# Review of minibinder substitutions against a thiol peroxidase

The target is the thiol peroxidase (atypical 2-Cys peroxiredoxin) from Lactobacillales.

Target sequence: MEINRKGTSYKLKGNQPKVGDKAPDFKARNLADSVVELNDFFGKVVLISVIPDIDTRVCDLQAKAFNKVASELDEVQLITISNNTKAQQAEWCAGKDISMEMLHDSELNFGQAYGLIMEELGNLARSVFVINRKGEITYQEIVSEMTSEPDYDKPIEAAKEAREPNESGALK

Starting minibinder sequence: GLEEFTEEELNLIGYLYIFDKRGRKLDVIRDISLRDAVLMILRISRGRVTIIKFEKEHVSMFKHGNIAYMFVPRKYQ

In silico complex, binder last:
């Protein structure tokens, strides 16, 4: 898969998970330098927002949009992941009310597990995943044009759907 | 304490970010010296603080109970 940025194309390393797959586990760190794993959110719907670089305009817009959703969308765990430094993420959070998990993938465990590392650039490809309470991917978008925002409505709708039990009351 | 740092490090001016254990921001102190940050943290923690230096990032972290402090010198941003 190729990611375009300003006329340059970058290939993704590895395989990206697809809708219907069991979501790959990962380890990343929060701003307190504590390890966070996907398994910590077992039994919850998880929306993962992946950004290439929080210090850019489009990443800032994406992070702000999902932070607002996190403050308004109950029973869904929103996560923003980038491989920015601790200092870059901490400064972005300064002066804001943060309602989502902010994780840095400095060790690239998430990026490798999800096949999102752009070759030669080293950043994570812009993407959005929704993972249901059983740990299965129900929504996936990997944005092929790095300067474009993701779809916001579709992953929010998928997360709301994943909260709902099926007609028999069993979790989806 | 102060002995983990050189005099040059202690004179750096920067930002002290304060987080809970889940990484949620509690506060930020701008334009503080590392010396003053360490002294403040030692006072608050009654000397019971874990100090972690991230040499490549020029970042120092301090952990006490459910609170994490991150000092980021302005010079290296």
């Amino acid at each position: 898969m190729e990611i375009n940025r300003k006329g340059t194309s970058y290939k993704l390393k590895g395989n990206q998970p697809k809708v219907g797959d069991k979501a790959p586990d990962f380890k990343a760190r929060n701003l307190a330098d504590s390890v966070v794993e996907l398994n910590d959110f077992f039994g919850k719907v998880v929306l993962i927002s992946v950004i290439p670089d929080i210090d850019t305009r489009v990443c800032d817009l994406q992070a702000k949009a999902f932070n607002k959703v996190a403050s308004e969308l109950d029973e869904v765990q929103l996560i923003t992941i980038s491989n920015n430094t601790k200092a870059q993420q901490a400064e972005w959070c300064a002066g804001k009310d943060i309602s989502m998990e902010m994780l840095h993938d400095s060790e690239l465990n998430f990026g490798q597990a999800y096949g999102l590392i752009m070759e030669e650039l080293g950043n994570l490809a812009r993407s959005v995943f929704v993972i249901n309470r059983k740990g299965e991917i129900t929504y996936q978008e990997i944005v092929s044009e790095m300067t474009s925002e993701p779809d916001y409505d579709k992953p929010i709708e998928a997360a709301k759907e994943a909260r709902e039990p099926n007609e028999s009351g069993a979790l989806k | 304490g102060l002995e983990e740092f050189t005099e040059e490090e202690l004179n750096l001016i920067g930002y002290l970010y304060i987080f809970d254990k889940r990484g949620r921001k509690l506060d930020v102190i701008r334009d503080i010296s590392l010396r003053d940050a360490v002294l403040m943290i030692l006072r608050i923690s009654r000397g019971r603080v874990t100090i972690i230096k991230f040499e490549k990032e020029h970042v120092s972290m301090f952990k006490h109970g459910n609170i994490a402090y991150m000092f980021v010198p302005r010079k290296y941003q």

All structures and binding outcomes here are computed predictions, not laboratory measurements.

## 1. K63R

Grafting K63R onto the starting design loosens its predicted grip on the target. On binder strand 4, K63 hydrogen-bonds to the backbone of target A32 and rests against target D33. The arginine cannot be placed reliably, so its contacts offer no explanation, but keeping the positive charge is evidently not enough. The starting design remains the current lead.

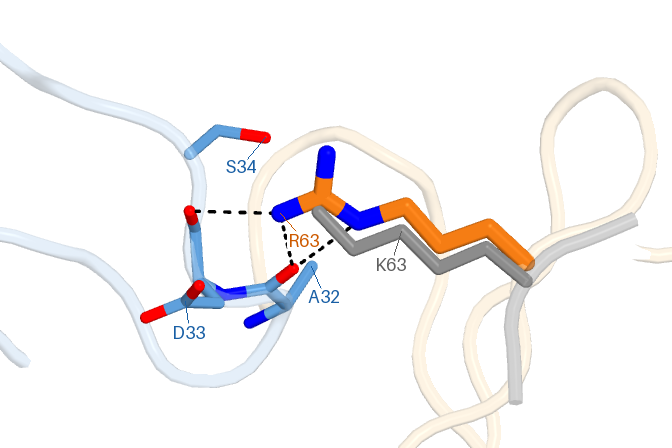
K63R beside target A32, D33 and S34, with the old side chain in gray, the new one in orange and target residues in blue. Only one of the repeated predictions is pictured each time, with dashes for its possible hydrogen bonds; the discussion ignores those that don't recur across predictions.

## 2. K25Y

With K25Y, the complex is predicted to form far more readily. In this binder loop, lysine contacts only target A94, whereas tyrosine covers C93, A94 and G95 of the target helix. The broad ring probably buries these small residues better than a flexible, charged chain can, outweighing a lost backbone hydrogen bond from binder K21 to target N30. This mutant becomes the current lead.

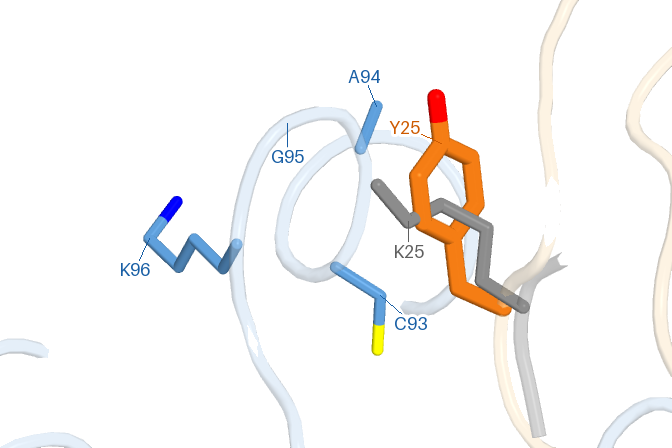
K25Y beside target C93, A94, G95 and K96.

## 3. A68W

With A68W, the binder's modelled hold loosens sharply. On strand 5, both alanine and tryptophan meet target A32. Although binder V28 gains contact with target A94, binder M61 loses target D33 and binder K63 loses its hydrogen bond to the A32 backbone. The bulky indole appears to disrupt its neighbours' fit against the target. A68 stays.

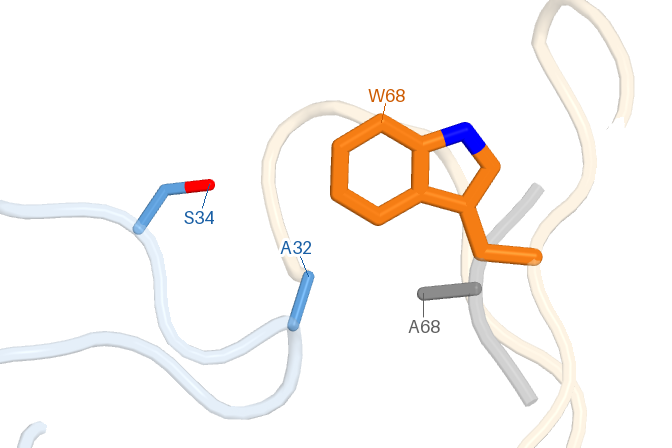
A68W beside target A32 and S34.

## 4. M70V

Predicted target engagement is greatly reduced by M70V relative to the current lead. Methionine reaches from binder strand 5 to target K86 and A90, while valine only grazes target L31. The short, branched side chain probably leaves a gap against the helix, and the return of the backbone hydrogen bond from binder K21 to target N30 does not compensate. M70 is retained.

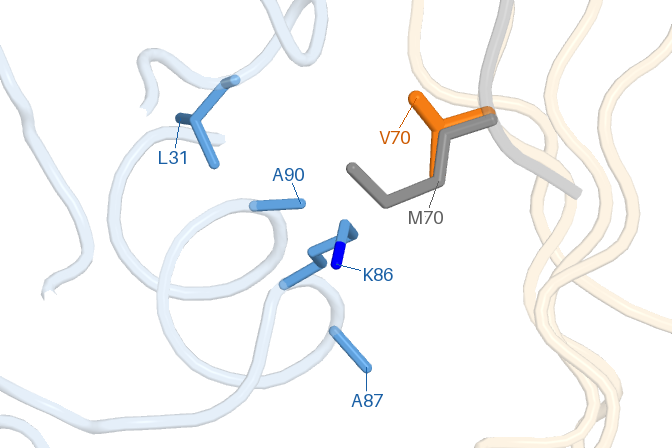
M70V among target L31, K86, A87 and A90.

## 5. Y15N

Adding Y15N to the current lead improves its predicted grip. On binder strand 1, both tyrosine and asparagine make only glancing contact with target E91, and no contacts change elsewhere. The interface therefore does not explain why the smaller polar residue does better. Y15N is carried forward with K25Y.

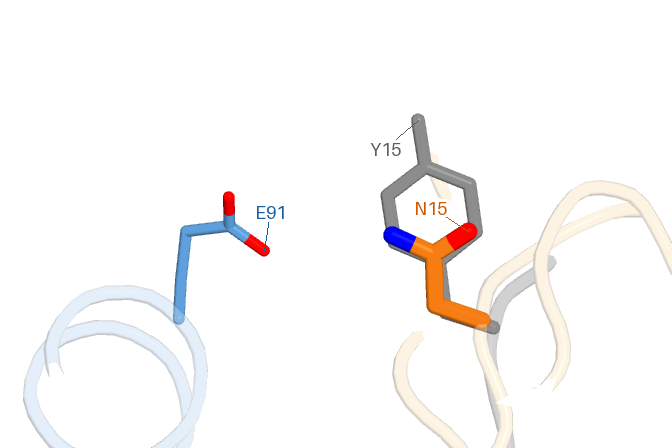
Y15N near target E91.

## 6. G23Y

After G23Y, the complex is expected to form about as readily as before. The binder's loop glycine hardly reaches target N30, L31 and A32, while tyrosine lies against them. Binder R22, R24 and Y25 gain contacts with target Q77, M100 and I98, respectively.

However, backbone hydrogen bonds from binder R22 to target N30 and from binder Y25 to target G95 disappear, as does binder M61's contact with target D33. The gains and losses may cancel. The current lead keeps G23.

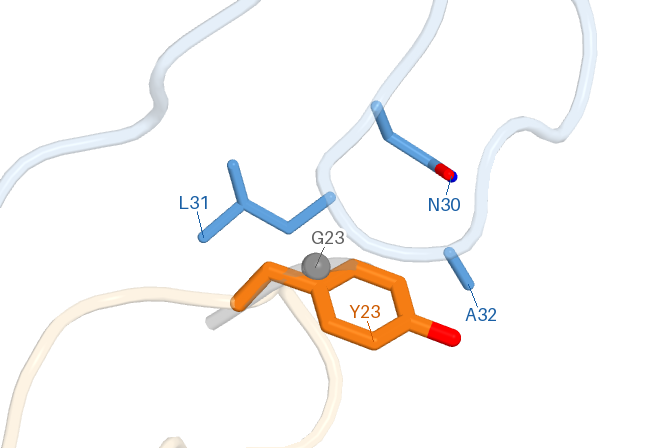
G23Y beside target N30, L31 and A32.

## 7. F19L

With F19L, the computed hold is essentially unchanged. On binder strand 1, phenylalanine spans target L31 and A90, whereas leucine reaches only L31. Binder M70 also loses A90, and binder K63 loses a hydrogen bond to the target D33 backbone. Hydrophobic contact with L31 may be sufficient here, with or without a ring. The substitution is not carried forward.

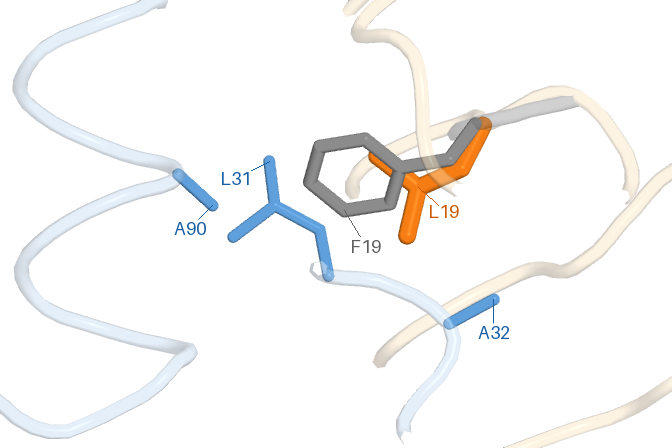
F19L beside target L31, A32 and A90.

## 8. A68F

The effect of A68F is a large drop in predicted engagement. Phenylalanine keeps alanine's contact with target A32, but binder K63 no longer hydrogen-bonds to the backbone of target A32 or D33. Together with A68W, this suggests that strand 5 sits too close to the target here to admit a ring without disturbing K63. Alanine stays.

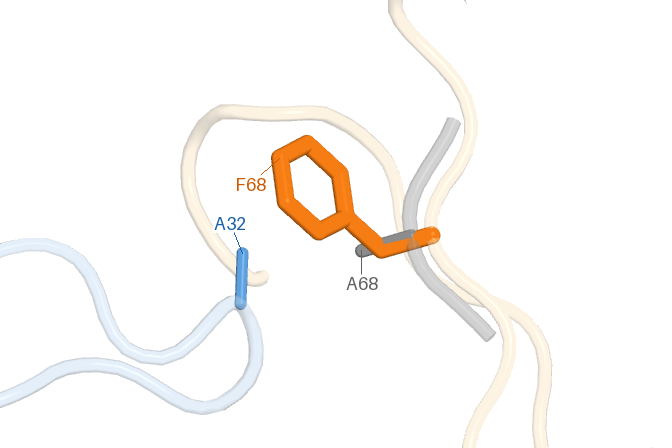
A68F beside target A32.

## 9. E57Q

Introducing E57Q into the current lead weakens its modelled grip. The glutamate in this binder loop forms a salt bridge with target K86, which glutamine replaces with a hydrogen bond. Because the side chains are similar in size, the missing charge is the likely cause, although binder K63 also loses its bond to the target D33 backbone. E57 is kept.

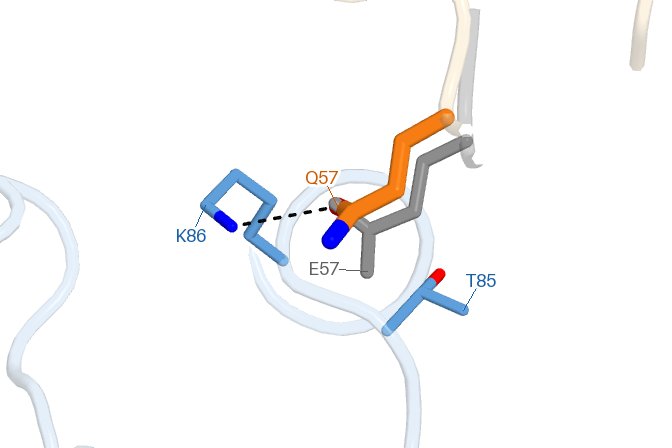
E57Q beside target T85 and K86.

## 10. Y25M

Following Y25M, the complex is predicted to form less readily. Methionine preserves this binder loop's contacts with target C93 and A94 and adds A90, but lacks tyrosine's hydrogen bond to the target G95 backbone. Binder F54 also loses contact with target D33. With both lysine and methionine trailing tyrosine, the site seems to prefer a flat ring with a polar tip to a flexible chain. Y25 remains.

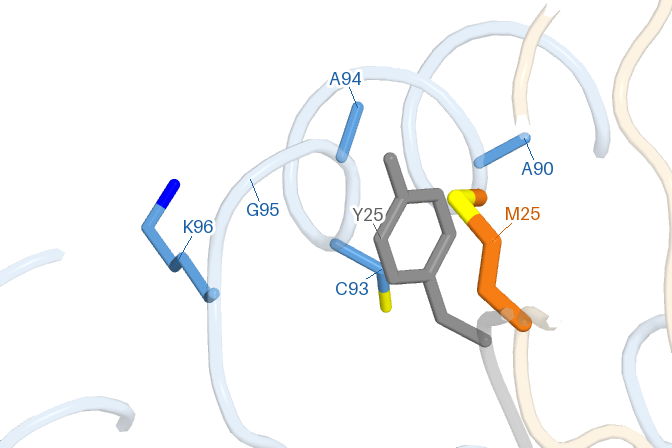
Y25M beside target A90, C93, A94, G95 and K96.

## 11. F54D

With F54D, the predicted hold tightens. On binder strand 3, phenylalanine lies against target D33 and K86, while aspartate forms a salt bridge with K86. Charge pairing plausibly suits this lysine better than a nonpolar ring does. Binder E57 gives up its own bridge, so K86 effectively changes partners.

Elsewhere, binder R22 gains a hydrogen bond to target Q77 and close contact with E101, and binder R24 meets target M100. These shifts may contribute, though binder Y25 loses its bond to target G95. F54D joins Y15N and K25Y in the current lead.

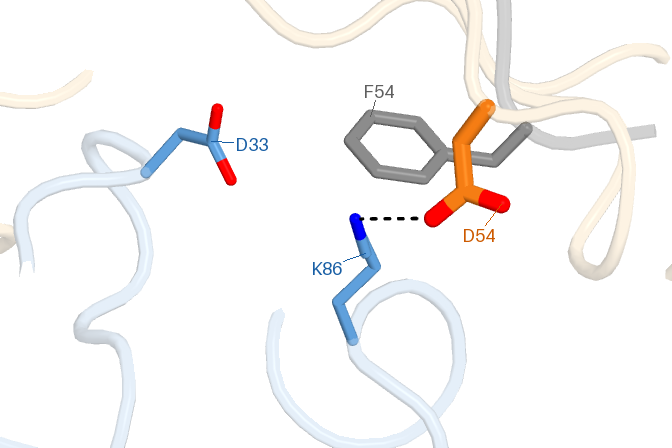
F54D beside target D33 and K86.

## 12. G23W

Modelled engagement is reduced by G23W relative to the current lead. Tryptophan presses against target L31 and A32, which the loop glycine only skims. Binder R22 loses its hydrogen bond to target Q77, binder M61 loses target D33, and binder D54 comes near the like charge of D33. Binder E57 trades its hydrogen bond to the target K86 backbone for a salt bridge, and D54 adds close contact with K86.

These rearrangements may cost more than the indole adds. Tyrosine brings no gain in mutant 6 either, and G23 stays.

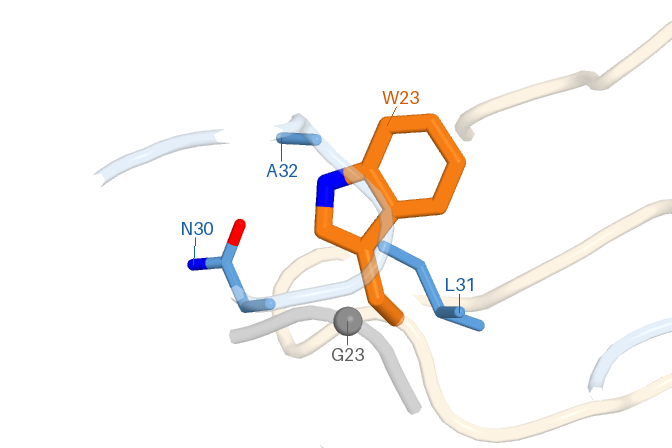
G23W beside target N30, L31 and A32.

## 13. R22K

Placing R22K in the current lead leaves its predicted grip about the same. The loop arginine hydrogen-bonds to target Q77 and forms a salt bridge with target E101, but also sits near the positive charge of target K44. Lysine keeps only the backbone hydrogen bond to target N30, while binder R24 gains contact with target S99. Relief of repulsion may offset the lost attractions. R22 is retained.

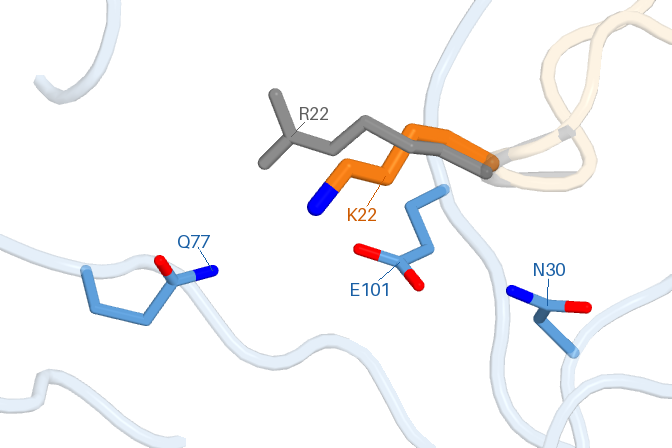
R22K among target N30, Q77 and E101.

## 14. E57S

After E57S, the complex is computed to form about as readily. In the current lead, binder E57 rests against target T85 and K86 and hydrogen-bonds to the K86 backbone, whereas serine scarcely reaches K86. The contrast with E57Q probably reflects the changed background: binder D54 now supplies the salt bridge, making the charge at 57 dispensable. The current lead is unchanged.

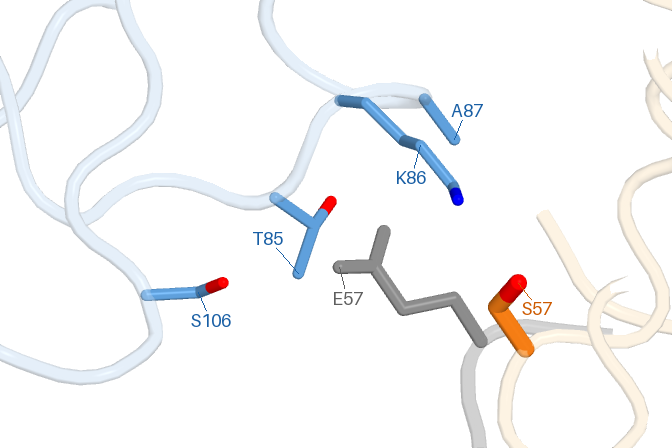
E57S near target T85, K86, A87 and S106.

## 15. Y17F

With Y17F, the expected hold is much the same. Either ring on binder strand 1 covers target A90, E91 and A94. Phenylalanine gives up the hydrogen bond to E91, and binder R22 loses some contact with target E101. The ring thus appears to matter more than its hydroxyl. Y17 stays.

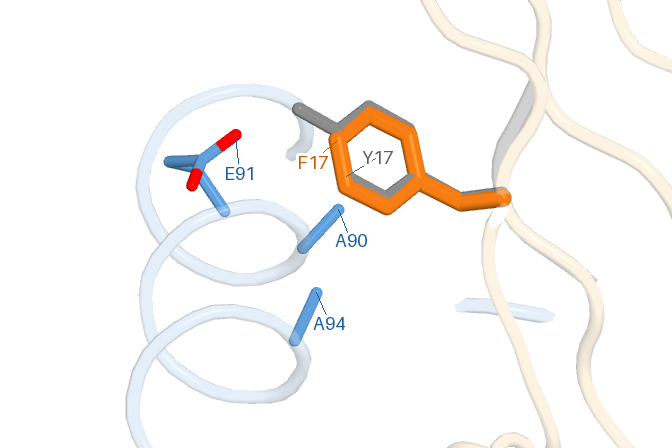
Y17F beside target A90, E91 and A94.

## The best design and what the target favors

The best design is mutant 11, which carries Y15N, K25Y and F54D and is predicted to bind far better than the start, with a confidently modelled interface.

Final sequence: GLEEFTEEELNLIGNLYIFDKRGRYLDVIRDISLRDAVLMILRISRGRVTIIKDEKEHVSMFKHGNIAYMFVPRKYQ

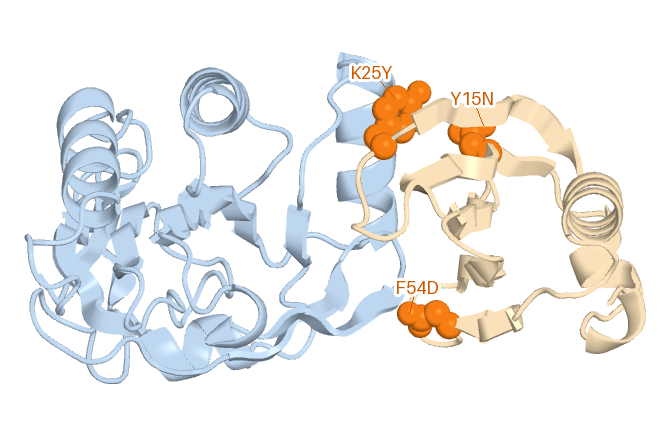
The whole final complex, with the target in pale blue, the binder in pale orange and the Y15N, K25Y and F54D side chains as orange spheres.

The predictions favor broad coverage of the target helix from K86 to G95. Binder position 25 does best with tyrosine, which in the final model contacts target C93, A94 and I98, and position 70 benefits from methionine's long, nonpolar reach. Position 17 accepts tyrosine or phenylalanine, and 19 accepts phenylalanine or leucine.

They also favor an acidic partner for target K86, preferably aspartate at binder position 54, after which 57 tolerates serine. Binder R30 pairs with target E91, though no mutant tests it. Against target A32 and D33, the preferred binder residues are lysine at 63, for backbone hydrogen bonds, and a small alanine at 68. Binder position 22 takes arginine or lysine, and asparagine is preferred to tyrosine at 15 for reasons the contacts do not show.

The predictions argue against aromatic residues at 68, valine at 70, arginine at 63, tryptophan at 23, lysine or methionine at 25, and leaving target K86 without a salt bridge.